# Fitting an antibody to the loops and strands of a flagellar biosynthesis protein

The site on this flagellar biosynthesis protein from Actinomycetes posed a mixed chemical problem. Its loops and strands presented aliphatic and aromatic side chains among arginines and polar backbone groups. A binder had to cover the greasy surfaces while replacing the hydrogen bonds that buried polar atoms would otherwise make with water.

The target, possibly one domain of the protein: MTLHALRADALSSTTDGFALRLSLPWIRSLPVASLSGPVVRIDGAPSGPLLVQIGDRSIPSEALVHEREWWFVQDRVVLRGRRPVAPGAHEVTVVFELVVPYLQSGPDGPLRLPFTASRTLVTDAPTAVATVSRDVA

The starting antibody Fv: VH: QITLKESGPTLVKPTQTLTLTCTFSGFSVDDIFVEVSWIRQPPGKALEWLASIFALDQKVNNPSLKSRLTVTKDTSKNQVVLTMTNMDPVDTATYYCARTSNMIEEDGLSFVWGQGTLVTVSS VL: DIQMTQSPSSLSTSVGDRVTITCRASQGVHYDLAWYQQKPGKAPKLLIYAANRLQSGVASRFSGSGSGTDFTFTISSLQPEDVATYFCQQYSNLPLTFGQGTKLEIK

Folding the sequences together gives this model.
Amino acid sequence: MTLHALRADALSSTTDGFALRLSLPWIRSLPVASLSGPVVRIDGAPSGPLLVQIGDRSIPSEALVHEREWWFVQDRVVLRGRRPVAPGAHEVTVVFELVVPYLQSGPDGPLRLPFTASRTLVTDAPTAVATVSRDVA
Amino acid sequence: QITLKESGPTLVKPTQTLTLTCTFSGFSVDDIFVEVSWIRQPPGKALEWLASIFALDQKVNNPSLKSRLTVTKDTSKNQVVLTMTNMDPVDTATYYCARTSNMIEEDGLSFVWGQGTLVTVSS
Amino acid sequence: DIQMTQSPSSLSTSVGDRVTITCRASQGVHYDLAWYQQKPGKAPKLLIYAANRLQSGVASRFSGSGSGTDFTFTISSLQPEDVATYFCQQYSNLPLTFGQGTKLEIK
């Protein structure tokens, strides 16, 4: 089973590191606050602390719980890290949880589901097919 | 290949309790990403969602039918069971079970339906 | 509850014609909308999910568009095998709710 979390164009180089675009692998749109604890590894090495780009803001991934923006099933959350990525192919792994606010797993909290997605990605790969997909803003 | 099959009585008298069983192959009902739903369609009318059972045995019933519906899971038989009390002629419908993956995979979304079973409620 | 209203309730048109069916939700459902085809005596068949994504194995003449409350389903060139009833379904909120259906026939 191949999780729909990392499209072929998910990895890009930025002036201060990288950006990784995470697709929502859930049947229903969720608040961006539902993304919990993302961790990225590139070529087996951790990327360090992540920021989330929402519009023109960059916030710590731990602060997502305070955001009211919506993660639509067509759209992608932009994760940013400071580790530079070279041109070419890289093995990328992202580990995260989704908090599902409309389901309960216990008396004190909503359902939390673990996800792991790994893929070989080419830095700055062009989008091969036209899409309505946007970055969460 | 994922398949679902509904089984149970095709004729029920008013006030009786209906019990329908959905039997699965090709996946486990214990999968935390699997949702199983019961949906009915009265002859010539729109589909109506009845209830779902989710990961960790979380269950949600249609509020309009909430007190009449019970959904249970039997993992040893890979089955989900719907119980609906106090049947009435207006409950005559084709009853479907359906499996929905909450995860989106590279090959798209899976909504797999059973063939359905017609339940007639009459004296 | 989110009510789904389809238009038209029935449609009769010719082979090769473009068919358009609309669906309106009483509250926003984002992109969490599916379109189904149902033939008599059969279970519904998923054609479109996430408002505009074609399900695997479904012919490319089928498409969907829209978001929020207003959605459109299109058959670009009607074929004889497309005679069926079509419905939308929102899956953003529980209870899951379906449109009343559009019966499509060939003149």
């Amino acid at each position: 089973m191949t999780l729909h979390a990392l499209r072929a164009d998910a990895l890009s180089s930025t002036t201060d590191g990288f950006a990784l675009r995470l697709s929502l692998p859930w049947i229903r749109s969720l608040p961006v606050a539902s993304l919990s604890g993302p961790v990225v590894r590139i070529d087996g090495a951790p990327s360090g602390p992540l920021l989330v780009q929402i519009g023109d803001r960059s916030i710590p991934s731990e602060a997502l719980v305070h955001e009211r923006e919506w993660w639509f099933v067509q759209d992608r959350v932009v994760l940013r890290g400071r580790r530079p990525v070279a041109p070419g192919a890289h093995e990328v792994t992202v580990v995260f949880e989704l908090v599902v606010p409309y389901l309960q797993s216990g008396p004190d909290g909503p359902l939390r589901l673990p996800f792991t997605a790994s893929r070989t990605l080419v830095t700055d790969a062009p989008t091969a097919v036209a899409t309505v997909s946007r970055d969460v803003a | 290949q994922i398949t679902l099959k509904e089984s149970g009585p095709t004729l029920v008298k008013p006030t009786q309790t209906l019990t329908l069983t959905c039997t699965f192959s090709g996946f486990s009902v214990d999968d935390i990403f699997v949702e199983v739903s019961w949906i009915r369609q009265p002859p010539g009318k729109a589909l109506e969602w009845l209830a779902s059972i989710f990961a960790l045995d979380q269950k949600v019933n249609n509020p309009s039918l909430k007190s009449r519906l019970t959904v249970t899971k039997d993992t040893s038989k890979n089955q989900v069971v719907l119980t609906m009390t106090n049947m009435d002629p207006v409950d005559t419908a084709t009853y479907y079970c359906a499996r929905t993956s909450n995860m989106i995979e590279e090959d798209g979304l899976s909504f797999v339906w059973g063939q359905g079973t017609l339940v007639t409620v009459s004296s | 509850d989110i009510q789904m209203t389809q238009s038209p309730s029935s449609l009769s048109t010719s082979v090769g014609d473009r068919v358009t069916i609309t669906c309106r939700a009483s509250q926003g459902v984002h992109y969490d909308l599916a379109w189904y085809q149902q033939k008599p005596g059969k279970a519904p068949k998923l054609l479109i999910y996430a408002a505009n994504r074609l399900q695997s194995g479904v012919a490319s003449r089928f498409s969907g568009s829209g978001s929020g409350t207003d959605f459109t389903f299109t058959i670009s060139s009607l074929q004889p095998e497309d005679v069926a009833t079509y419905f939308c379904q929102q899956y953003s909120n529980l209870p899951l709710t379906f449109g009343q259906g559009t019966k499509l026939e060939i003149k």

Numbering runs sequentially along each chain, without an antibody scheme. Antibody residues are marked VH or VL; all others belong to the target. Every structure, and every verdict on whether binding rose, fell or held steady, was computed rather than measured.

## 1. VL aspartate 32 and leucine 96

Changing VL aspartate 32 to leucine and VL leucine 96 to tyrosine lowered predicted affinity, so the starting design remained the running best. VL Asp32 had rested against target Arg28 and Ser29, hydrogen-bonding to the serine's backbone and side chain, while VL Leu96 only grazed Arg28. The candidate could not be placed reliably. Leucine's side chain cannot make those bonds, a plausible cause, although neither substitution was tested alone.

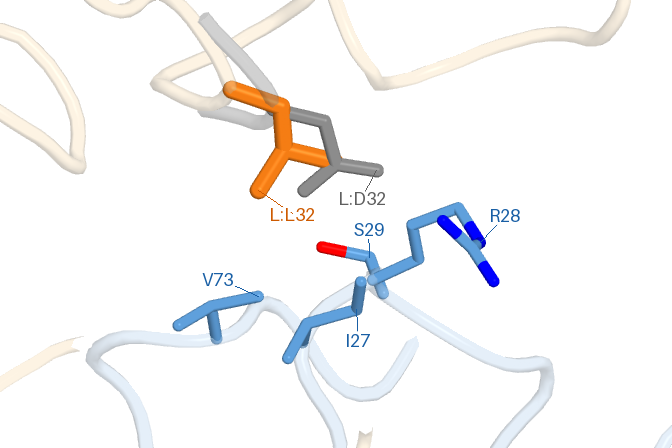
VL aspartate 32 to leucine, with the old side chain gray, the new one orange and target Ile27, Arg28, Ser29 and Val73 blue. Throughout, dashed lines are the polar contacts of just the one model drawn; the text goes by what most predictions agree on, which may be fewer bonds.

## 2. VL histidine 30 and alanine 50

With VL histidine 30 to tryptophan and VL alanine 50 to glutamine, computed binding went down, and both were discarded. VL His30 had lain against target Ser29, Trp70 and Phe72, and the VL Ala50 backbone had hydrogen-bonded to Gln74. Either larger side chain might have crowded the interface, but no dependable pose emerged to show this.

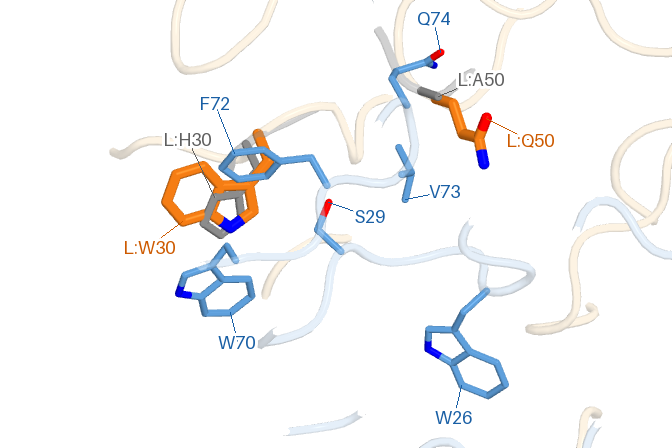
VL histidine 30 to tryptophan and alanine 50 to glutamine, with target Ser29, Trp70, Phe72 and Gln74.

## 3. VL leucine 96

VL leucine 96 to phenylalanine left predicted affinity about the same and was not kept. The ring lay against target Arg28, which leucine had scarcely reached. Closer contact brought no evident reward, though tolerance of an aromatic here cast further suspicion on losing VL Asp32 in candidate 1.

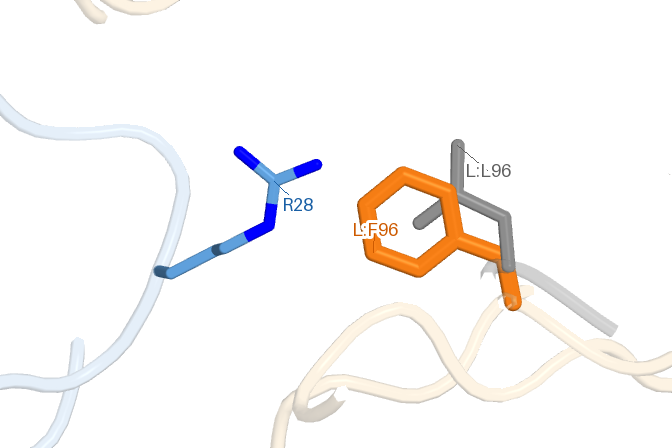
VL leucine 96 to phenylalanine, beside target Arg28.

## 4. VH isoleucine 104 and VL alanine 50

Combining VH isoleucine 104 to methionine with VL alanine 50 to leucine made little difference to computed binding, and the running best stood. VH Ile104 had made backbone-to-backbone hydrogen bonds with target His4 and Pro25, nestling among them, Trp26 and Ile27. Methionine only brushed this region, while VL Leu50 met Val73 and some packing elsewhere disappeared. Gains and losses may have balanced.

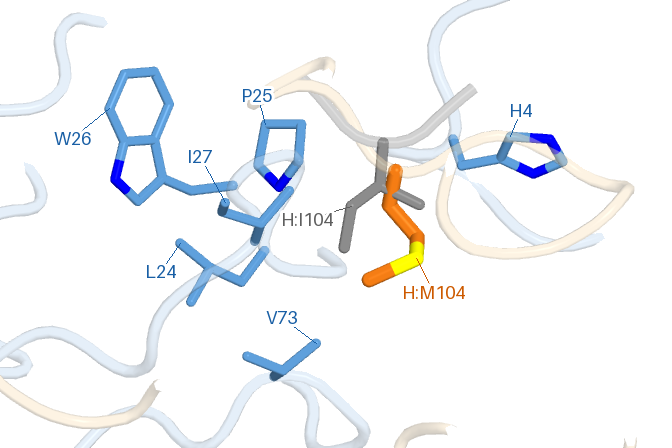
VH isoleucine 104 to methionine, with target His4, Pro25, Trp26 and Ile27.

## 5. VH phenylalanine 33 and glutamate 105

With VH phenylalanine 33 to tyrosine and VH glutamate 105 to threonine, the modelled interaction became much stronger, making this the running best. Tyrosine preserved the ring's contacts with target Leu113 and Phe115 and added a hydrogen bond to the Pro114 backbone. Threonine touched Met1 as glutamate had, and VH Glu106 gained a hydrogen bond to His4. A hydroxyl satisfying a backbone carbonyl beside a greasy patch was an attractive explanation, but the credit belonged to the pair.

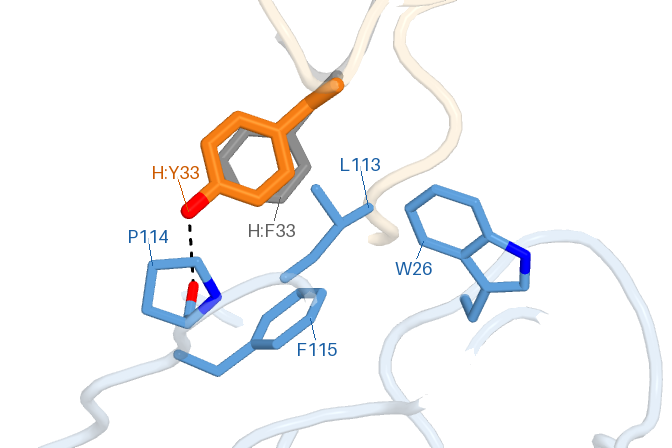
VH phenylalanine 33 to tyrosine, with target Trp26, Leu113, Pro114 and Phe115.

## 6. VH methionine 103 and VL serine 92

VH methionine 103 to alanine plus VL serine 92 to leucine raised predicted affinity, and both were carried forward. Methionine had pressed against target Leu3 and Phe115, which alanine hardly reached. Leucine skimmed Ser29 and Trp70, whereas serine had lacked a consistent partner. These local contacts explained little. The interface may have settled differently: VH Ile32, Tyr33 and Gln58 gained packing, although VL His30 and Ala50 lost some.

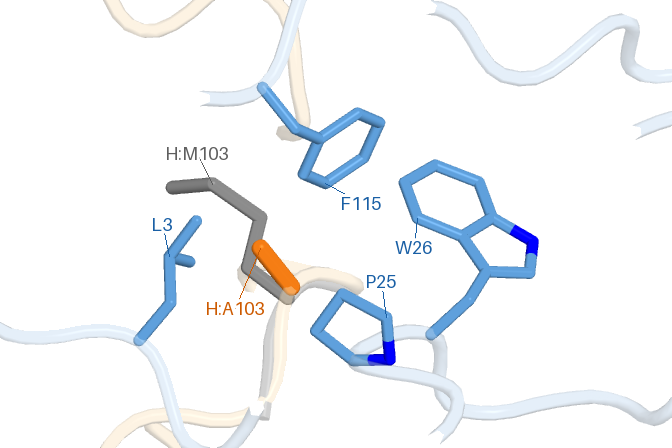
VH methionine 103 to alanine, with target Leu3, Pro25, Trp26 and Phe115.

## 7. VH isoleucine 104

Substituting VH isoleucine 104 to histidine sent computed binding sharply down, and isoleucine stayed. Histidine held no lasting target contact, surrendering the backbone bonds to His4 and Pro25 and the surrounding packing. The antibody shifted, and VH Tyr33 lost its bond to target Pro114. A rigid, polar ring probably suited this largely hydrophobic niche poorly, whereas flexible, nonpolar methionine had been tolerated in candidate 4.

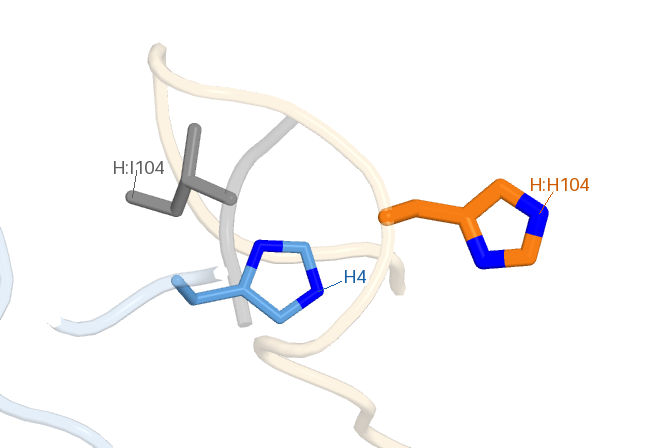
VH isoleucine 104 to histidine, with target His4 and the old binder laid onto the new pose.

## 8. VH glutamate 106 and VL histidine 30

For VH glutamate 106 to valine with VL histidine 30 to leucine, predicted affinity was far lower, and neither was retained. VH Glu106 had paired its backbone with target Thr2 and hydrogen-bonded to His4; VL His30 had leaned on Phe72. With two substitutions and no trustworthy bound structure, the cause remained unresolved.

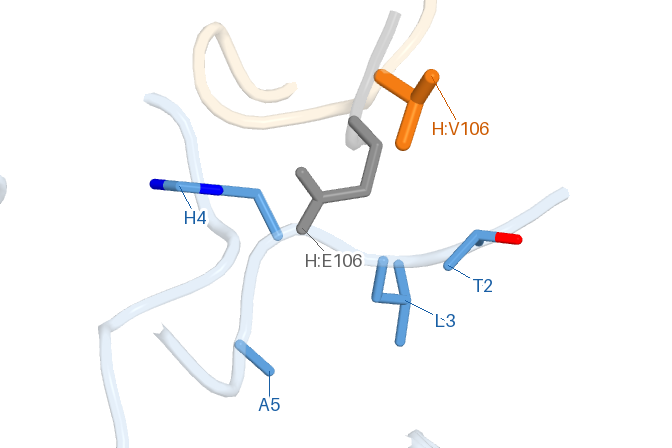
VH glutamate 106 to valine, laid onto the earlier design's pose, with target Thr2, Leu3, His4 and Ala5.

## 9. VH asparagine 102 and VL alanine 50

VH asparagine 102 to proline, together with VL alanine 50 to lysine, greatly weakened the modelled interaction and was rejected. The backbone bond from VH Asn102 to target Ile27 vanished, as did that from VL Ala50 to Gln74. In a shifted pose, proline met Ile27 and Arg28 while lysine grazed Val73. Proline lacks an amide hydrogen and constrains a loop, so it may have disrupted backbone pairing, though lysine could have contributed.

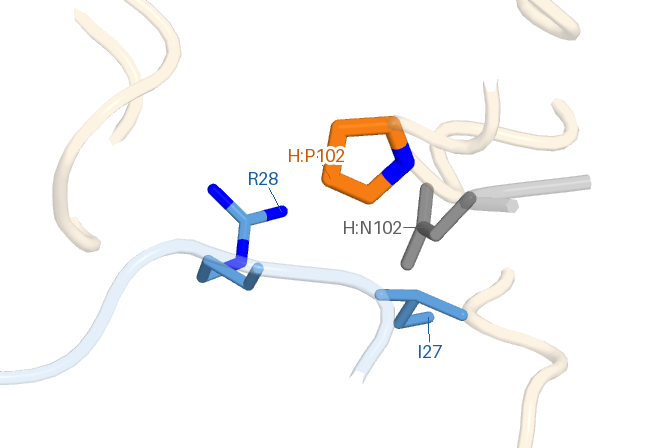
VH asparagine 102 to proline, with target Ile27 and Arg28 and the old binder laid onto the new pose.

## 10. VH glutamate 106

After VH glutamate 106 to glutamine, computed binding held roughly steady, so glutamate remained. Glutamine preserved the backbone pairing with target Thr2 and traded a hydrogen bond to His4 for one to the Leu3 backbone. The negative charge therefore appeared dispensable.

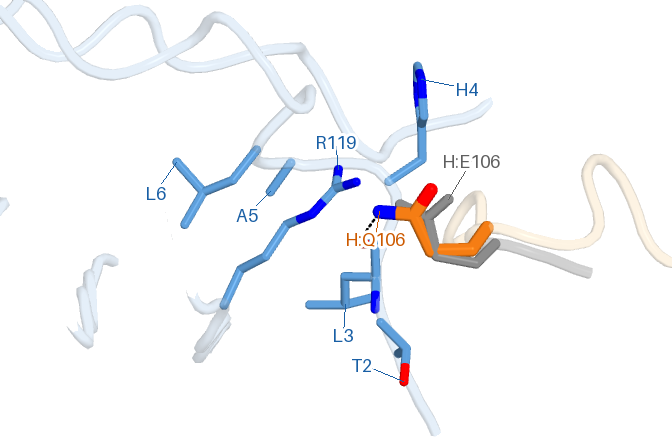
VH glutamate 106 to glutamine, with target Thr2, Leu3, His4 and Arg119.

## 11. VH asparagine 102

VH asparagine 102 to valine was expected to hurt binding and was set aside. Valine retained the packing against target Trp26 and Ile27 and the backbone bond to Ile27, so the contacts did not explain the decline. Branching close to the backbone might have suited this loop less well.

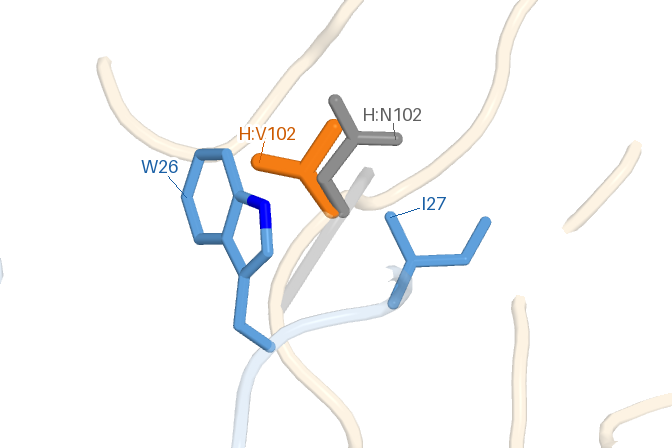
VH asparagine 102 to valine, beside target Trp26 and Ile27.

## 12. VH tyrosine 33 and threonine 105

Changing VH tyrosine 33 to phenylalanine and VH threonine 105 to glutamate made predicted affinity much lower, leaving the running best in place. This reversal of candidate 5 displaced the antibody. Phenylalanine lay against target Leu3 and Pro25, without the Pro114 bond, and glutamate left Met1 for a salt bridge with Arg119. That bridge apparently could not compensate, as backbone bonds from VH Asn102 and Ile104 also broke.

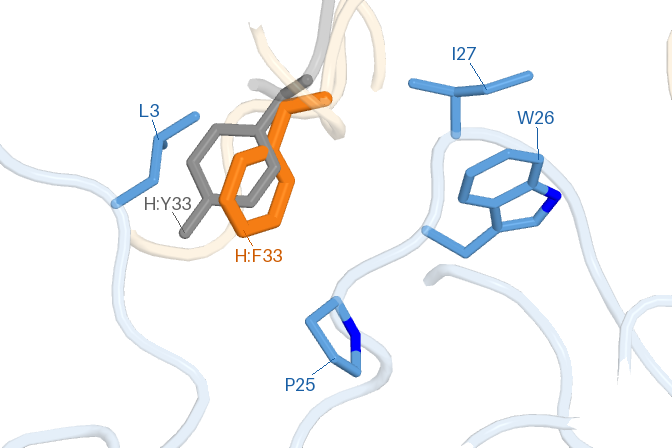
VH tyrosine 33 to phenylalanine, with target Leu3, Pro25, Trp26 and Ile27 and the old binder laid onto the new pose.

## 13. VH valine 60

With VH valine 60 to leucine, computed binding went up, giving a new running best. Valine had made only glancing contact with target Tyr102, whereas the longer leucine reached Leu103. Added hydrophobic burial probably explained the gain, which came despite losing the salt bridge between VH Glu35 and target Arg28.

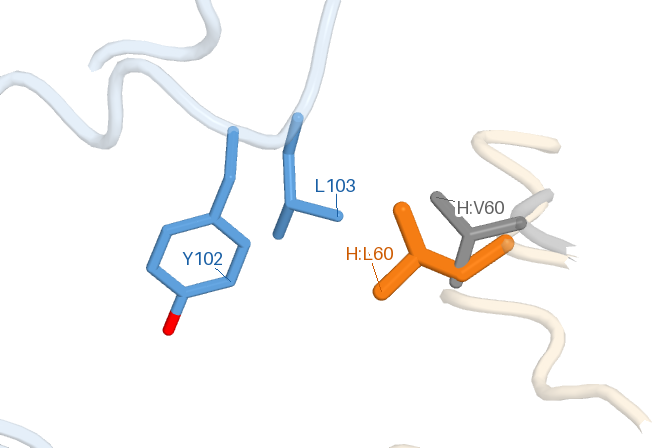
VH valine 60 to leucine, beside target Tyr102 and Leu103.

## 14. VH tyrosine 33 and VL arginine 53

Pairing VH tyrosine 33 to phenylalanine with VL arginine 53 to histidine weakened the modelled interaction, and neither was adopted. Histidine removed a positive charge near target Arg7 and hydrogen-bonded to Gln74, both seemingly favorable. Phenylalanine still touched Leu113 and Phe115 but lost the Pro114 bond. This again suggested that the hydroxyl mattered, although VH position 33 was never changed alone.

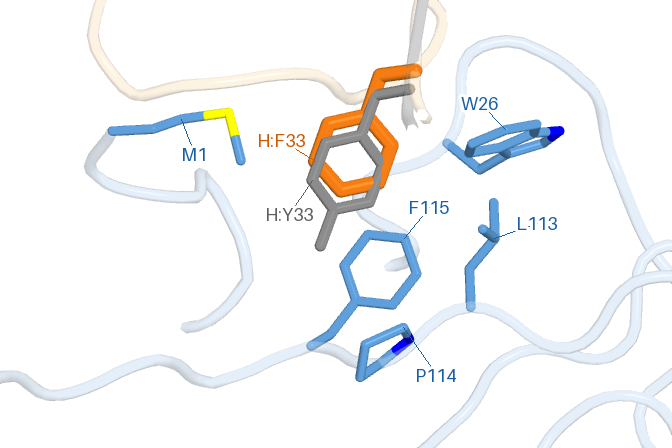
VH tyrosine 33 to phenylalanine, with target Met1, Trp26, Leu113, Pro114 and Phe115.

## What the target wants from a binder

Candidate 13 was the overall best, with far higher predicted affinity than the start. It carried VH Tyr33, Leu60, Ala103 and Thr105, plus VL Leu92.

Its sequence: VH: QITLKESGPTLVKPTQTLTLTCTFSGFSVDDIYVEVSWIRQPPGKALEWLASIFALDQKLNNPSLKSRLTVTKDTSKNQVVLTMTNMDPVDTATYYCARTSNAITEDGLSFVWGQGTLVTVSS VL: DIQMTQSPSSLSTSVGDRVTITCRASQGVHYDLAWYQQKPGKAPKLLIYAANRLQSGVASRFSGSGSGTDFTFTISSLQPEDVATYFCQQYLNLPLTFGQGTKLEIK

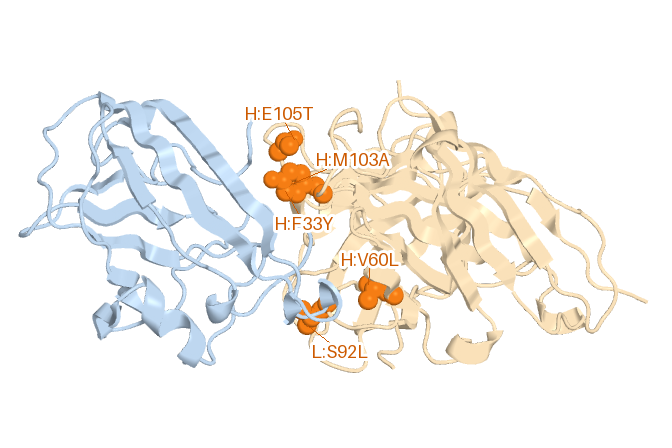
The whole final complex, with the target pale blue, the binder pale orange and side chains that differ from the start as orange spheres.

The predictions favored a third VH loop that paired backbones with target Thr2, His4, Pro25 and Ile27, using asparagine at VH 102, a nonpolar side chain at VH 104, and glutamate or glutamine at VH 106. Around it, they favored VH Leu60 against target Leu103, VL Asp32 bonding to Ser29, and VH Tyr33 covering Leu113 and Phe115 while bonding to Pro114. VH Tyr33 with Thr105, and VH Ala103 with VL Leu92, earned their places as pairs.

They argued against histidine at VH 104 and valine at VH 102 and, less certainly because the substitutions came in pairs, against proline at VH 102, valine at VH 106, and replacing VL His30 or Asp32.